Nanobody mutations against a HigA antitoxin

The nanobody covers a largely helical surface of its target, a HigA-family addiction module antidote protein from Pseudomonadota. Hydrophobic side chains lie there among glutamates, an aspartate and an arginine. All structures and binding effects below are computed estimates that only experiments could confirm.

Target: MPTTSKSPTITKETTTTASTLLPPVHPGEILREEFMLPLALSSNALARAIGVTPARVNDIANEKRGITADTALRLARYFGTTADVWINLQKRFELETARRELGDALARIHPRAA

Starting nanobody: QVQLQESGGGLVQAGGSLRLSCAVSGSFRSILFIGWYRQAPGKQREFVASILSEGITNYRDSVKGRFTISRDNAKNTVYLQMNSLKPEDTAVYYCNALVRGASYPSYWDLYWGQGTQVTVSS

Here is the predicted structure of the unmutated complex.
Amino acid sequence: MPTTSKSPTITKETTTTASTLLPPVHPGEILREEFMLPLALSSNALARAIGVTPARVNDIANEKRGITADTALRLARYFGTTADVWINLQKRFELETARRELGDALARIHPRAA
Amino acid sequence: QVQLQESGGGLVQAGGSLRLSCAVSGSFRSILFIGWYRQAPGKQREFVASILSEGITNYRDSVKGRFTISRDNAKNTVYLQMNSLKPEDTAVYYCNALVRGASYPSYWDLYWGQGTQVTVSS
């Protein structure tokens, strides 16, 4: 029970437990809850700041649209991080979503080295 | 490497209090934010509270006035004081943190803890 989380880039705390027990984390949840709301940024204000449409920002923040490399670079520039924050969140979301949709199909594939 | 450890969960009667802790350990340069999320069985994960490096806090509306997030920078630990607990606060609580690694080149990444169970009985 102690180690249930997965970290994709830095740690060996990658476990099947945290990633498989929690619903996939959409990058929009992190953008909305940890960036936009604390900094009082509306979708319109953020869209103006990074040069995209307000609809794109709103859809991402409502978890209806993913973050492309283009958007990741723009967000990183604005918030003062690197784009890997958003790329890693997006790819983790895609992998976790696909893994859960594939279910037993993956188990029927036998590893070549085995 | 960076690890997050939650503690302080448990069973409490409605109206009671608990204090959760989230300790960030390992080799890192800085932390941009630490936040708390929760998930009850059969429900979607929801944001609870966060604190940014400059001290700005944010709360889910349903916990405002009952929960307080604070930090101890000397210990790289964030606390969630939960007062006036209700049965609907029952969930596994997870902390996360956006952390910049200590090594060059340093990268930002989001880390999650393993979760701590909070159960509020009526």
């Amino acid at each position: 029970m102690p180690t249930t989380s997965k970290s994709p880039t830095i740690t060996k705390e990658t476990t099947t437990t945290a990633s498989t027990l929690l619903p996939p984390v959409h990058p929009g949840e992190i953008l909305r809850e940890e960036f936009m709301l604390p900094l009082a940024l509306s979708s319109n204000a953020l869209a103006r700041a990074i040069g995209v449409t307000p609809a794109r920002v709103n859809d991402i923040a409502n978890e209806k649209r993913g973050i492309t490399a283009d958007t990741a670079l723009r967000l990183a520039r604005y918030f003062g991080t690197t784009a890997d924050v958003w790329i890693n969140l997006q790819k983790r979301f895609e992998l976790e979503t696909a893994r859960r949709e594939l279910g037993d199909a993956l188990a029927r594939i036998h590893p070549r080295a085995a | 490497q960076v690890q997050l450890q939650e503690s302080g969960g448990g069973l409490v009667q409605a109206g009671g209090s608990l204090r959760l802790s989230c300790a960030v350990s390992g080799s890192f340069r800085s932390i941009l934010f630490i936040g708390w999320y929760r998930q009850a069985p059969g429900k979607q994960r929801e944001f609870v509270a966060s604190i940014l490096s400059e001290g700005i806090t944010n709360y889910r509306d349903s916990v405002k006035g009952r929960f307080t997030i604070s930090r101890d920078n000397a210990k790289n630990t964030v606390y969630l004081q939960m007062n006036s607990l209700k049965p609907e606060d029952t969930a596994v609580y997870y902390c996360n943190a956006l952390v910049r690694g200590a090594s060059y080149p340093s990268y930002w990444d989001l880390y999650w803890g393993q979760g701590t169970q909070v159960t509020v009985s009526s």

Numbering is sequential along each chain, not by an antibody scheme. Mutations are always in the nanobody, and each variant is built on and compared with the working design, the best so far.

1. Tyr107Leu changes a CDR3 residue that packs against target Asp84. The variant scores above the start and becomes the working design. Leucine keeps that contact while the pose shifts, bringing binder Trp108 against target Thr82. The smaller side chain may let the loop settle differently.

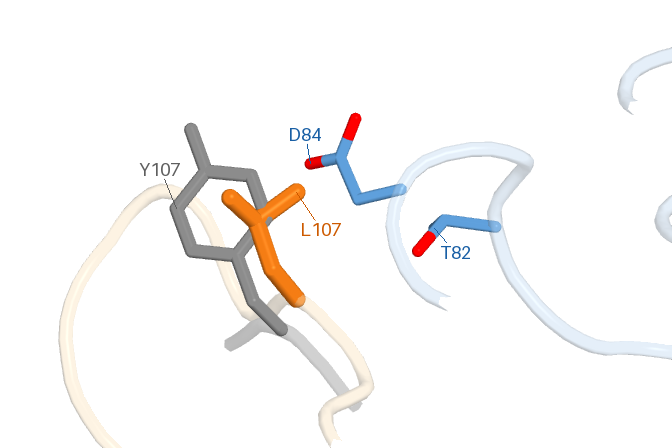
Tyr107Leu near target Thr82 and Asp84, with the old side chain gray, the new one orange and target residues blue. In every panel, a dashed line is a polar contact in that particular model; the text goes by what most predictions agree on, which may be fewer bonds.

2. Asn58Arg alters a CDR2 contact with target Pro38, while Trp108Tyr replaces a CDR3 ring resting on target Thr81, Thr82 and Val85. The modelled interaction gets much weaker. Arg58 forms a salt bridge with target Glu33, and Tyr108 makes backbone hydrogen bonds to target Gly80 and Thr82. However, binder Leu98 and position 108 both leave target Val85, and lost hydrophobic packing may outweigh the polar gains.

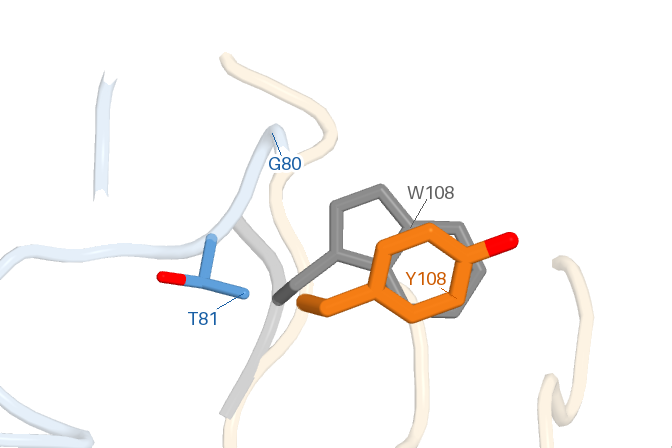
Trp108Tyr near target Gly80 and Thr81, with the old binder laid onto the new pose.

3. Phe33Pro replaces a CDR1 ring touching target Glu34 and Phe35, and Asn58Ala trims the residue on target Pro38. The pair is predicted to be advantageous and is carried forward. Pro33 keeps both contacts, while Ala58 and binder Phe47 reach target Leu37. The backbone of binder Gly35 now hydrogen-bonds to target Glu34, and binder Ser50 to the backbone of target Glu33. Smaller residues may allow closer seating, though neither can be credited alone.

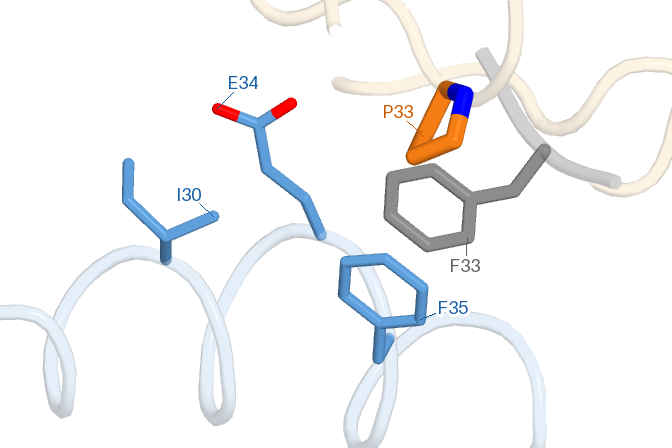
Phe33Pro beside target Ile30, Glu34 and Phe35.

4. Ile34His changes a CDR1 residue that only grazes target Glu34. Ser50Arg replaces the CDR2 serine lying against that glutamate and bonded to the target's Glu33 backbone. This variant scores far below the working design, and no reliable pose emerges. Arginine might suit the nearby acids in charge, but it may be too large for the serine's space.

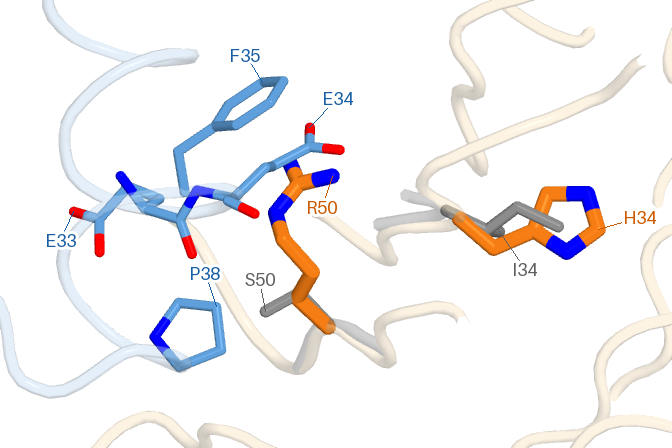
Ser50Arg and Ile34His laid onto the earlier pose, near target Glu33, Glu34, Phe35 and Pro38.

5. Asp109Tyr replaces the CDR3 aspartate that forms a salt bridge with target Arg92. A much weaker binder is expected. The nanobody takes a different pose, with tyrosine merely packing against the arginine, which suggests that the charge pair helps position the loop.

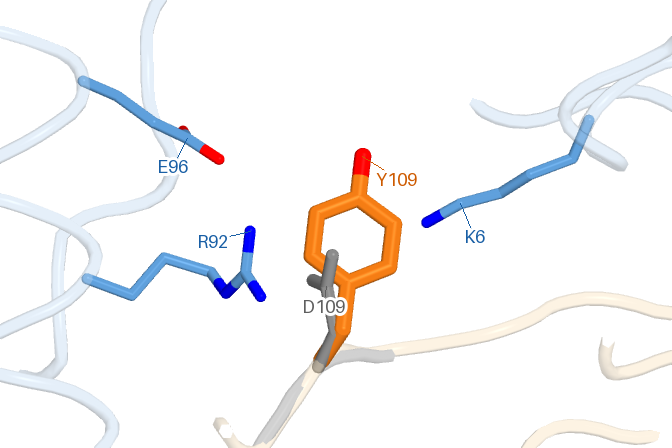
Asp109Tyr near target Lys6, Arg92 and Glu96, with the old binder laid onto the new pose.

6. Asn96Arg changes a CDR3 residue that hydrogen-bonds to target Glu34. The mutation is predicted to be severely damaging, and the complex cannot be modelled with confidence. Several binder residues already surround this glutamate, so a short hydrogen-bonding side chain probably fits where a long cation does not.

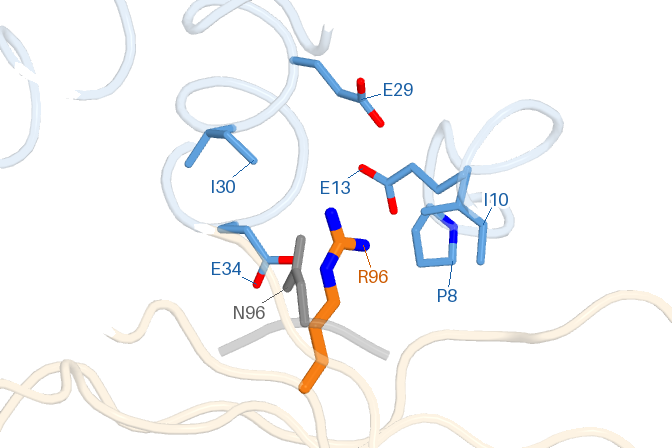
Asn96Arg with target Pro8, Ile10, Glu13, Glu29, Ile30 and Glu34.

7. Gly35Val adds a side chain in CDR1 where the backbone bonds to target Glu34, and Asp109Val replaces the partner of target Arg92. The modelled interaction becomes far weaker, with no dependable pose. Valine cannot form the salt bridge and may also crowd the glycine's site; the two effects are not separated.

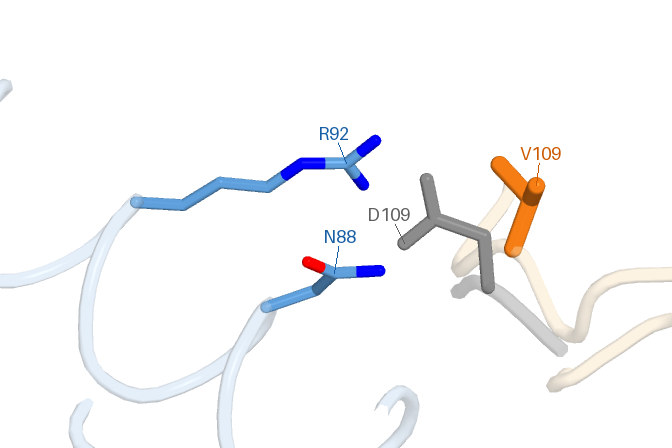
Asp109Val near target Asn88 and Arg92.

8. Leu107Tyr restores the original residue against target Asp84, while Asp109Pro changes the residue paired with target Arg92. The result scores far below the working design, and its placement is uncertain. Proline removes the charge and restricts the backbone, either of which could unsettle CDR3.

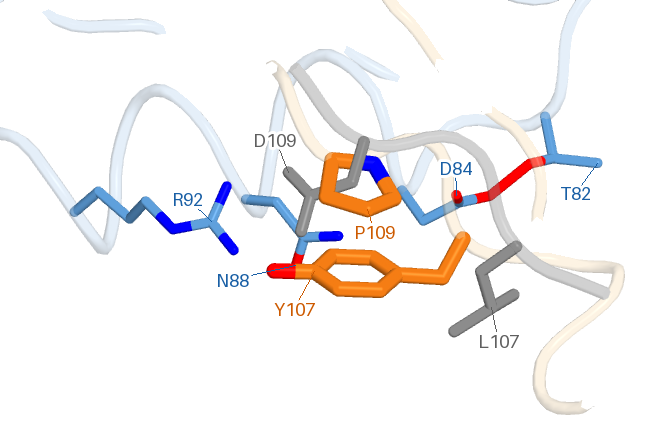
Leu107Tyr and Asp109Pro laid onto the earlier pose, near target Thr82, Asp84, Asn88 and Arg92.

9. Asp109Glu lengthens the acid facing target Arg92 by one methylene group. It is expected to bind much more weakly. The salt bridge survives, but the pose shifts and binder Ser50 loses target Glu33 and Glu34. Charge alone is apparently not enough, and aspartate's shorter reach may keep the rest of the interface aligned.

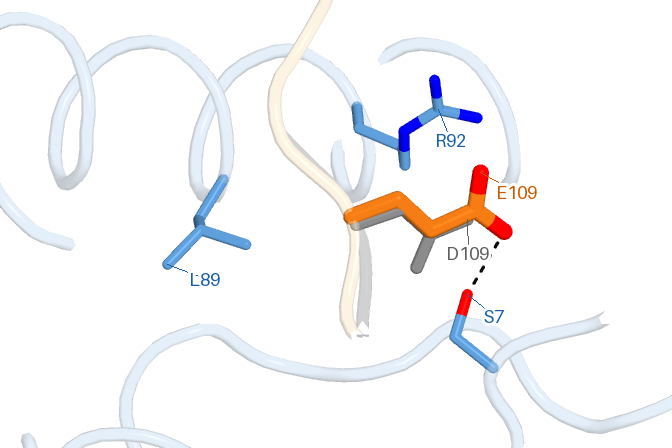
Asp109Glu near target Ser7, Leu89 and Arg92, with the old binder laid onto the new pose.

10. Ala58Arg enlarges the residue on target Leu37 and Pro38, and Leu110Met changes the CDR3 contact with target Ile30 and Leu89. Together they are predicted to be highly damaging, and no trustworthy pose is found. A bulky charge and a more flexible chain could each disturb these hydrophobic contacts.

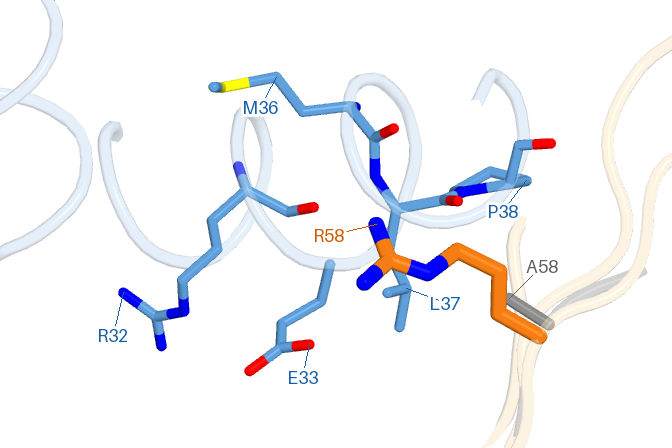
Ala58Arg laid onto the earlier pose, near target Arg32, Glu33, Met36, Leu37 and Pro38.

11. Pro33Phe returns the ring beside target Glu34 and Phe35. Trp108Phe shrinks a residue that packs on target Thr81, Thr82 and Val85 and bonds through its backbone to target Asp84 and Asn88. The modelled interaction gets weaker. Phe33 adds target Ile30, but Phe108 keeps only the Asp84 and Val85 contacts. Binder Gly35 and Ser50 lose their hydrogen bonds, consistent with the close seating being undone.

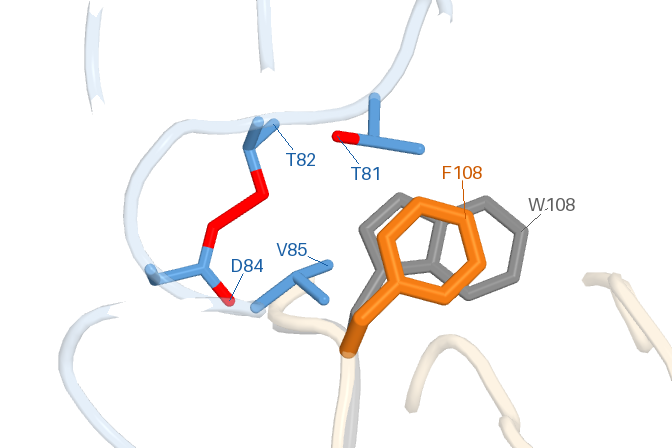
Trp108Phe near target Thr81, Thr82, Asp84 and Val85.

12. Ser50Arg and Asn96Ser alter two hydrogen-bonding residues, which engage the target's Glu33 backbone and Glu34 respectively. The variant scores far below the working design and yields no credible pose. Arginine may be too long and serine too short to preserve this polar network.

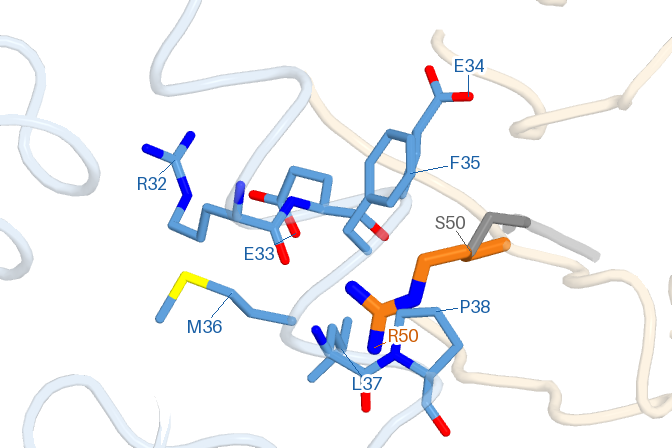
Ser50Arg laid onto the earlier pose, near target Arg32 through Pro38.

13. Leu52Ala shortens the CDR2 residue covering target Pro38 and Leu39, and Leu107Ala shortens the one on target Asp84. Predicted binding is far weaker, and the pose is unresolved. A methyl group probably cannot supply leucine's packing, although the loss could come from either site.

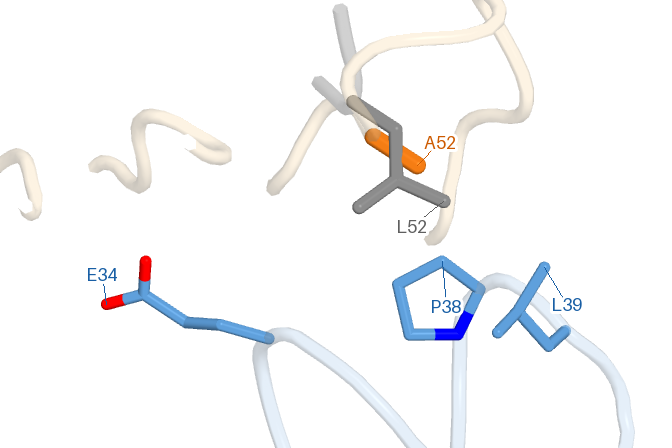
Leu52Ala near target Glu34, Pro38 and Leu39.

14. Gly35Lys places a cation where the binder backbone meets target Glu34, and Asp109Gln swaps the acid at target Arg92 for an amide. The combination is predicted to be very damaging, with no convincing pose. Glutamine lacks aspartate's charge and length, and lysine may have no room.

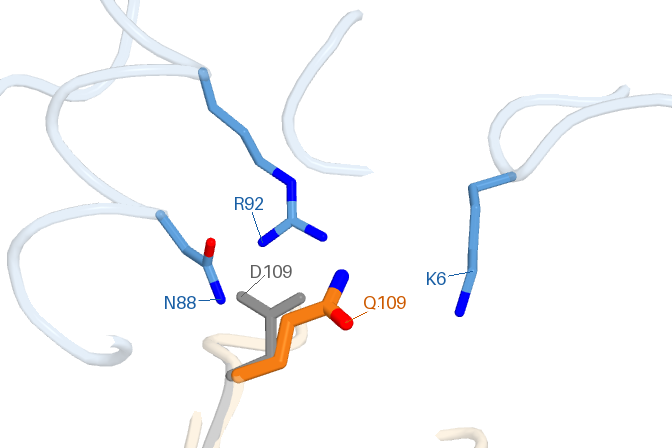
Asp109Gln laid onto the earlier pose, near target Lys6, Asn88 and Arg92.

15. Leu32Ile changes a CDR1 residue that just brushes target Thr81, while Ala58Ser adds a hydroxyl against target Leu37 and Pro38. The modelled interaction weakens greatly. Ile32 remains marginal, Ser58 hardly reaches Pro38, and binder Phe47 leaves target Leu37. The hydrogen bonds from binder Gly35 and Ser50 also go. A polar group may suit this hydrophobic patch poorly, though Ile32 could contribute.

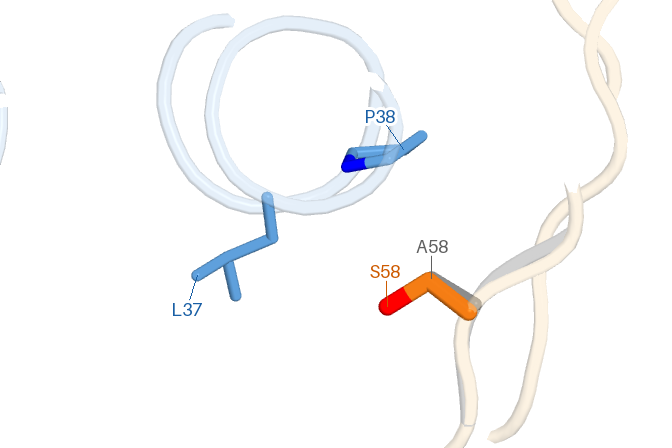
Ala58Ser beside target Leu37 and Pro38.

16. Ile34Ser replaces a residue in slight contact with target Glu34, and Ala58Asn restores the original amide at target Leu37 and Pro38. This is expected to be a much weaker binder. Asn58 adds hydrogen bonds to target Glu33, but binder Phe47 loses target Leu37 and binder Pro33 loses target Glu34. Ile34 may support the nanobody's own fold, so the cause could lie at either position.

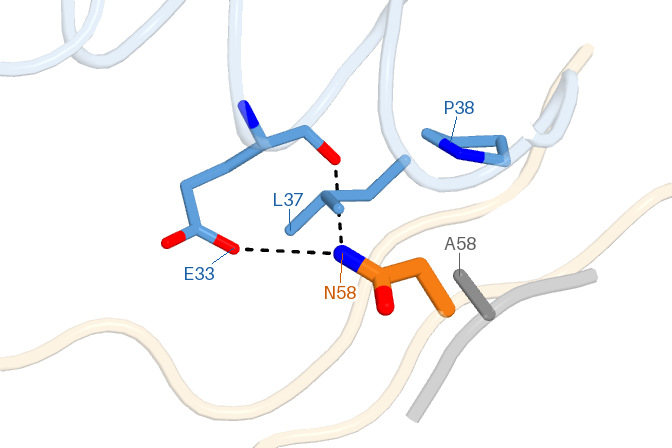
Ala58Asn near target Glu33, Leu37 and Pro38.

17. Ile56Pro changes a CDR2 residue on target Pro38, and Leu107Tyr brings back the ring at target Asp84. The variant scores above the working design and replaces it. Both residues keep their partners, so the contacts do not explain the gain. Proline may stiffen CDR2 helpfully, since leucine was earlier preferred at 107, but Ile56Pro is not tested alone.

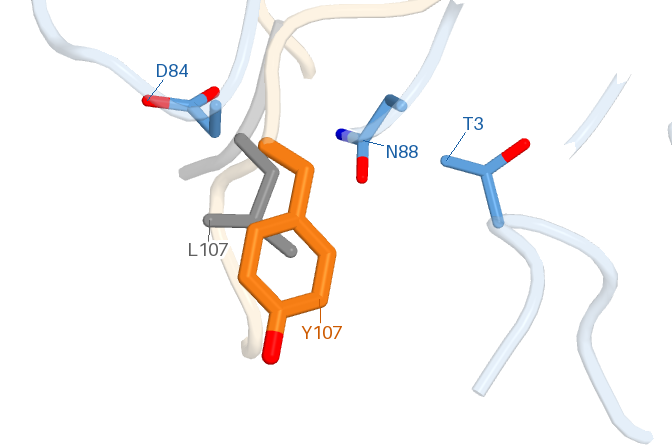
Leu107Tyr near target Thr3, Asp84 and Asn88, with the old binder laid onto the new pose.

18. Pro33Trp puts a large ring beside target Glu34 and Phe35, and Leu110Met replaces the leucine on target Ile30 and Leu89. The modelled interaction gets much weaker. Trp33 gains target Ile30, while Met110 trades target Leu89 for Val25. Binder Gly35 loses its bond to target Glu34, as it did in the Phe33 variant, suggesting that bulk at 33 holds the backbone away.

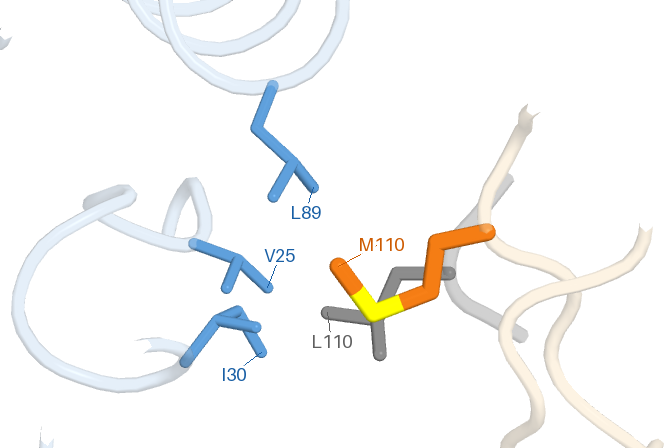
Leu110Met near target Val25, Ile30 and Leu89.

The best design overall is variant 17, which scores far above the start and has a confidently predicted interface. It carries Phe33Pro, Ile56Pro and Asn58Ala, with position 107 back to tyrosine.

Final nanobody: QVQLQESGGGLVQAGGSLRLSCAVSGSFRSILPIGWYRQAPGKQREFVASILSEGPTAYRDSVKGRFTISRDNAKNTVYLQMNSLKPEDTAVYYCNALVRGASYPSYWDLYWGQGTQVTVSS

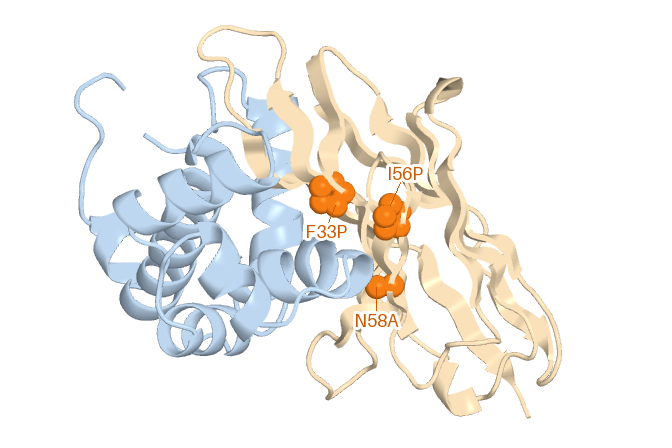
The final complex, with the target pale blue, the binder pale orange and side chains that differ from the start as orange spheres.

The predictions favor a close fit around target Glu33 and Glu34, made by compact binder residues Pro33, Gly35, Ser50 and Asn96 together with Tyr37. They favor nonpolar Leu52, Pro56 and Ala58 over target Leu37, Pro38 and Leu39. In CDR3, the preferred pattern is aspartate at 109 for target Arg92, tryptophan at 108 over target Val85, leucine at 110 on target Ile30 and Leu89, and tyrosine or leucine at 107 against target Asp84. Framework Arg45, Phe47 and Trp112 add further contacts but are never varied.

The predictions disfavor replacing Asp109, even with glutamate, and putting long cations into the cluster around target Glu34. Large rings at 33, polar residues at 58 and smaller rings at 108 also look unfavorable, although that evidence comes from paired mutations. On this surface, a new salt bridge or hydrogen bond seems to be worth little if the surrounding fit is lost.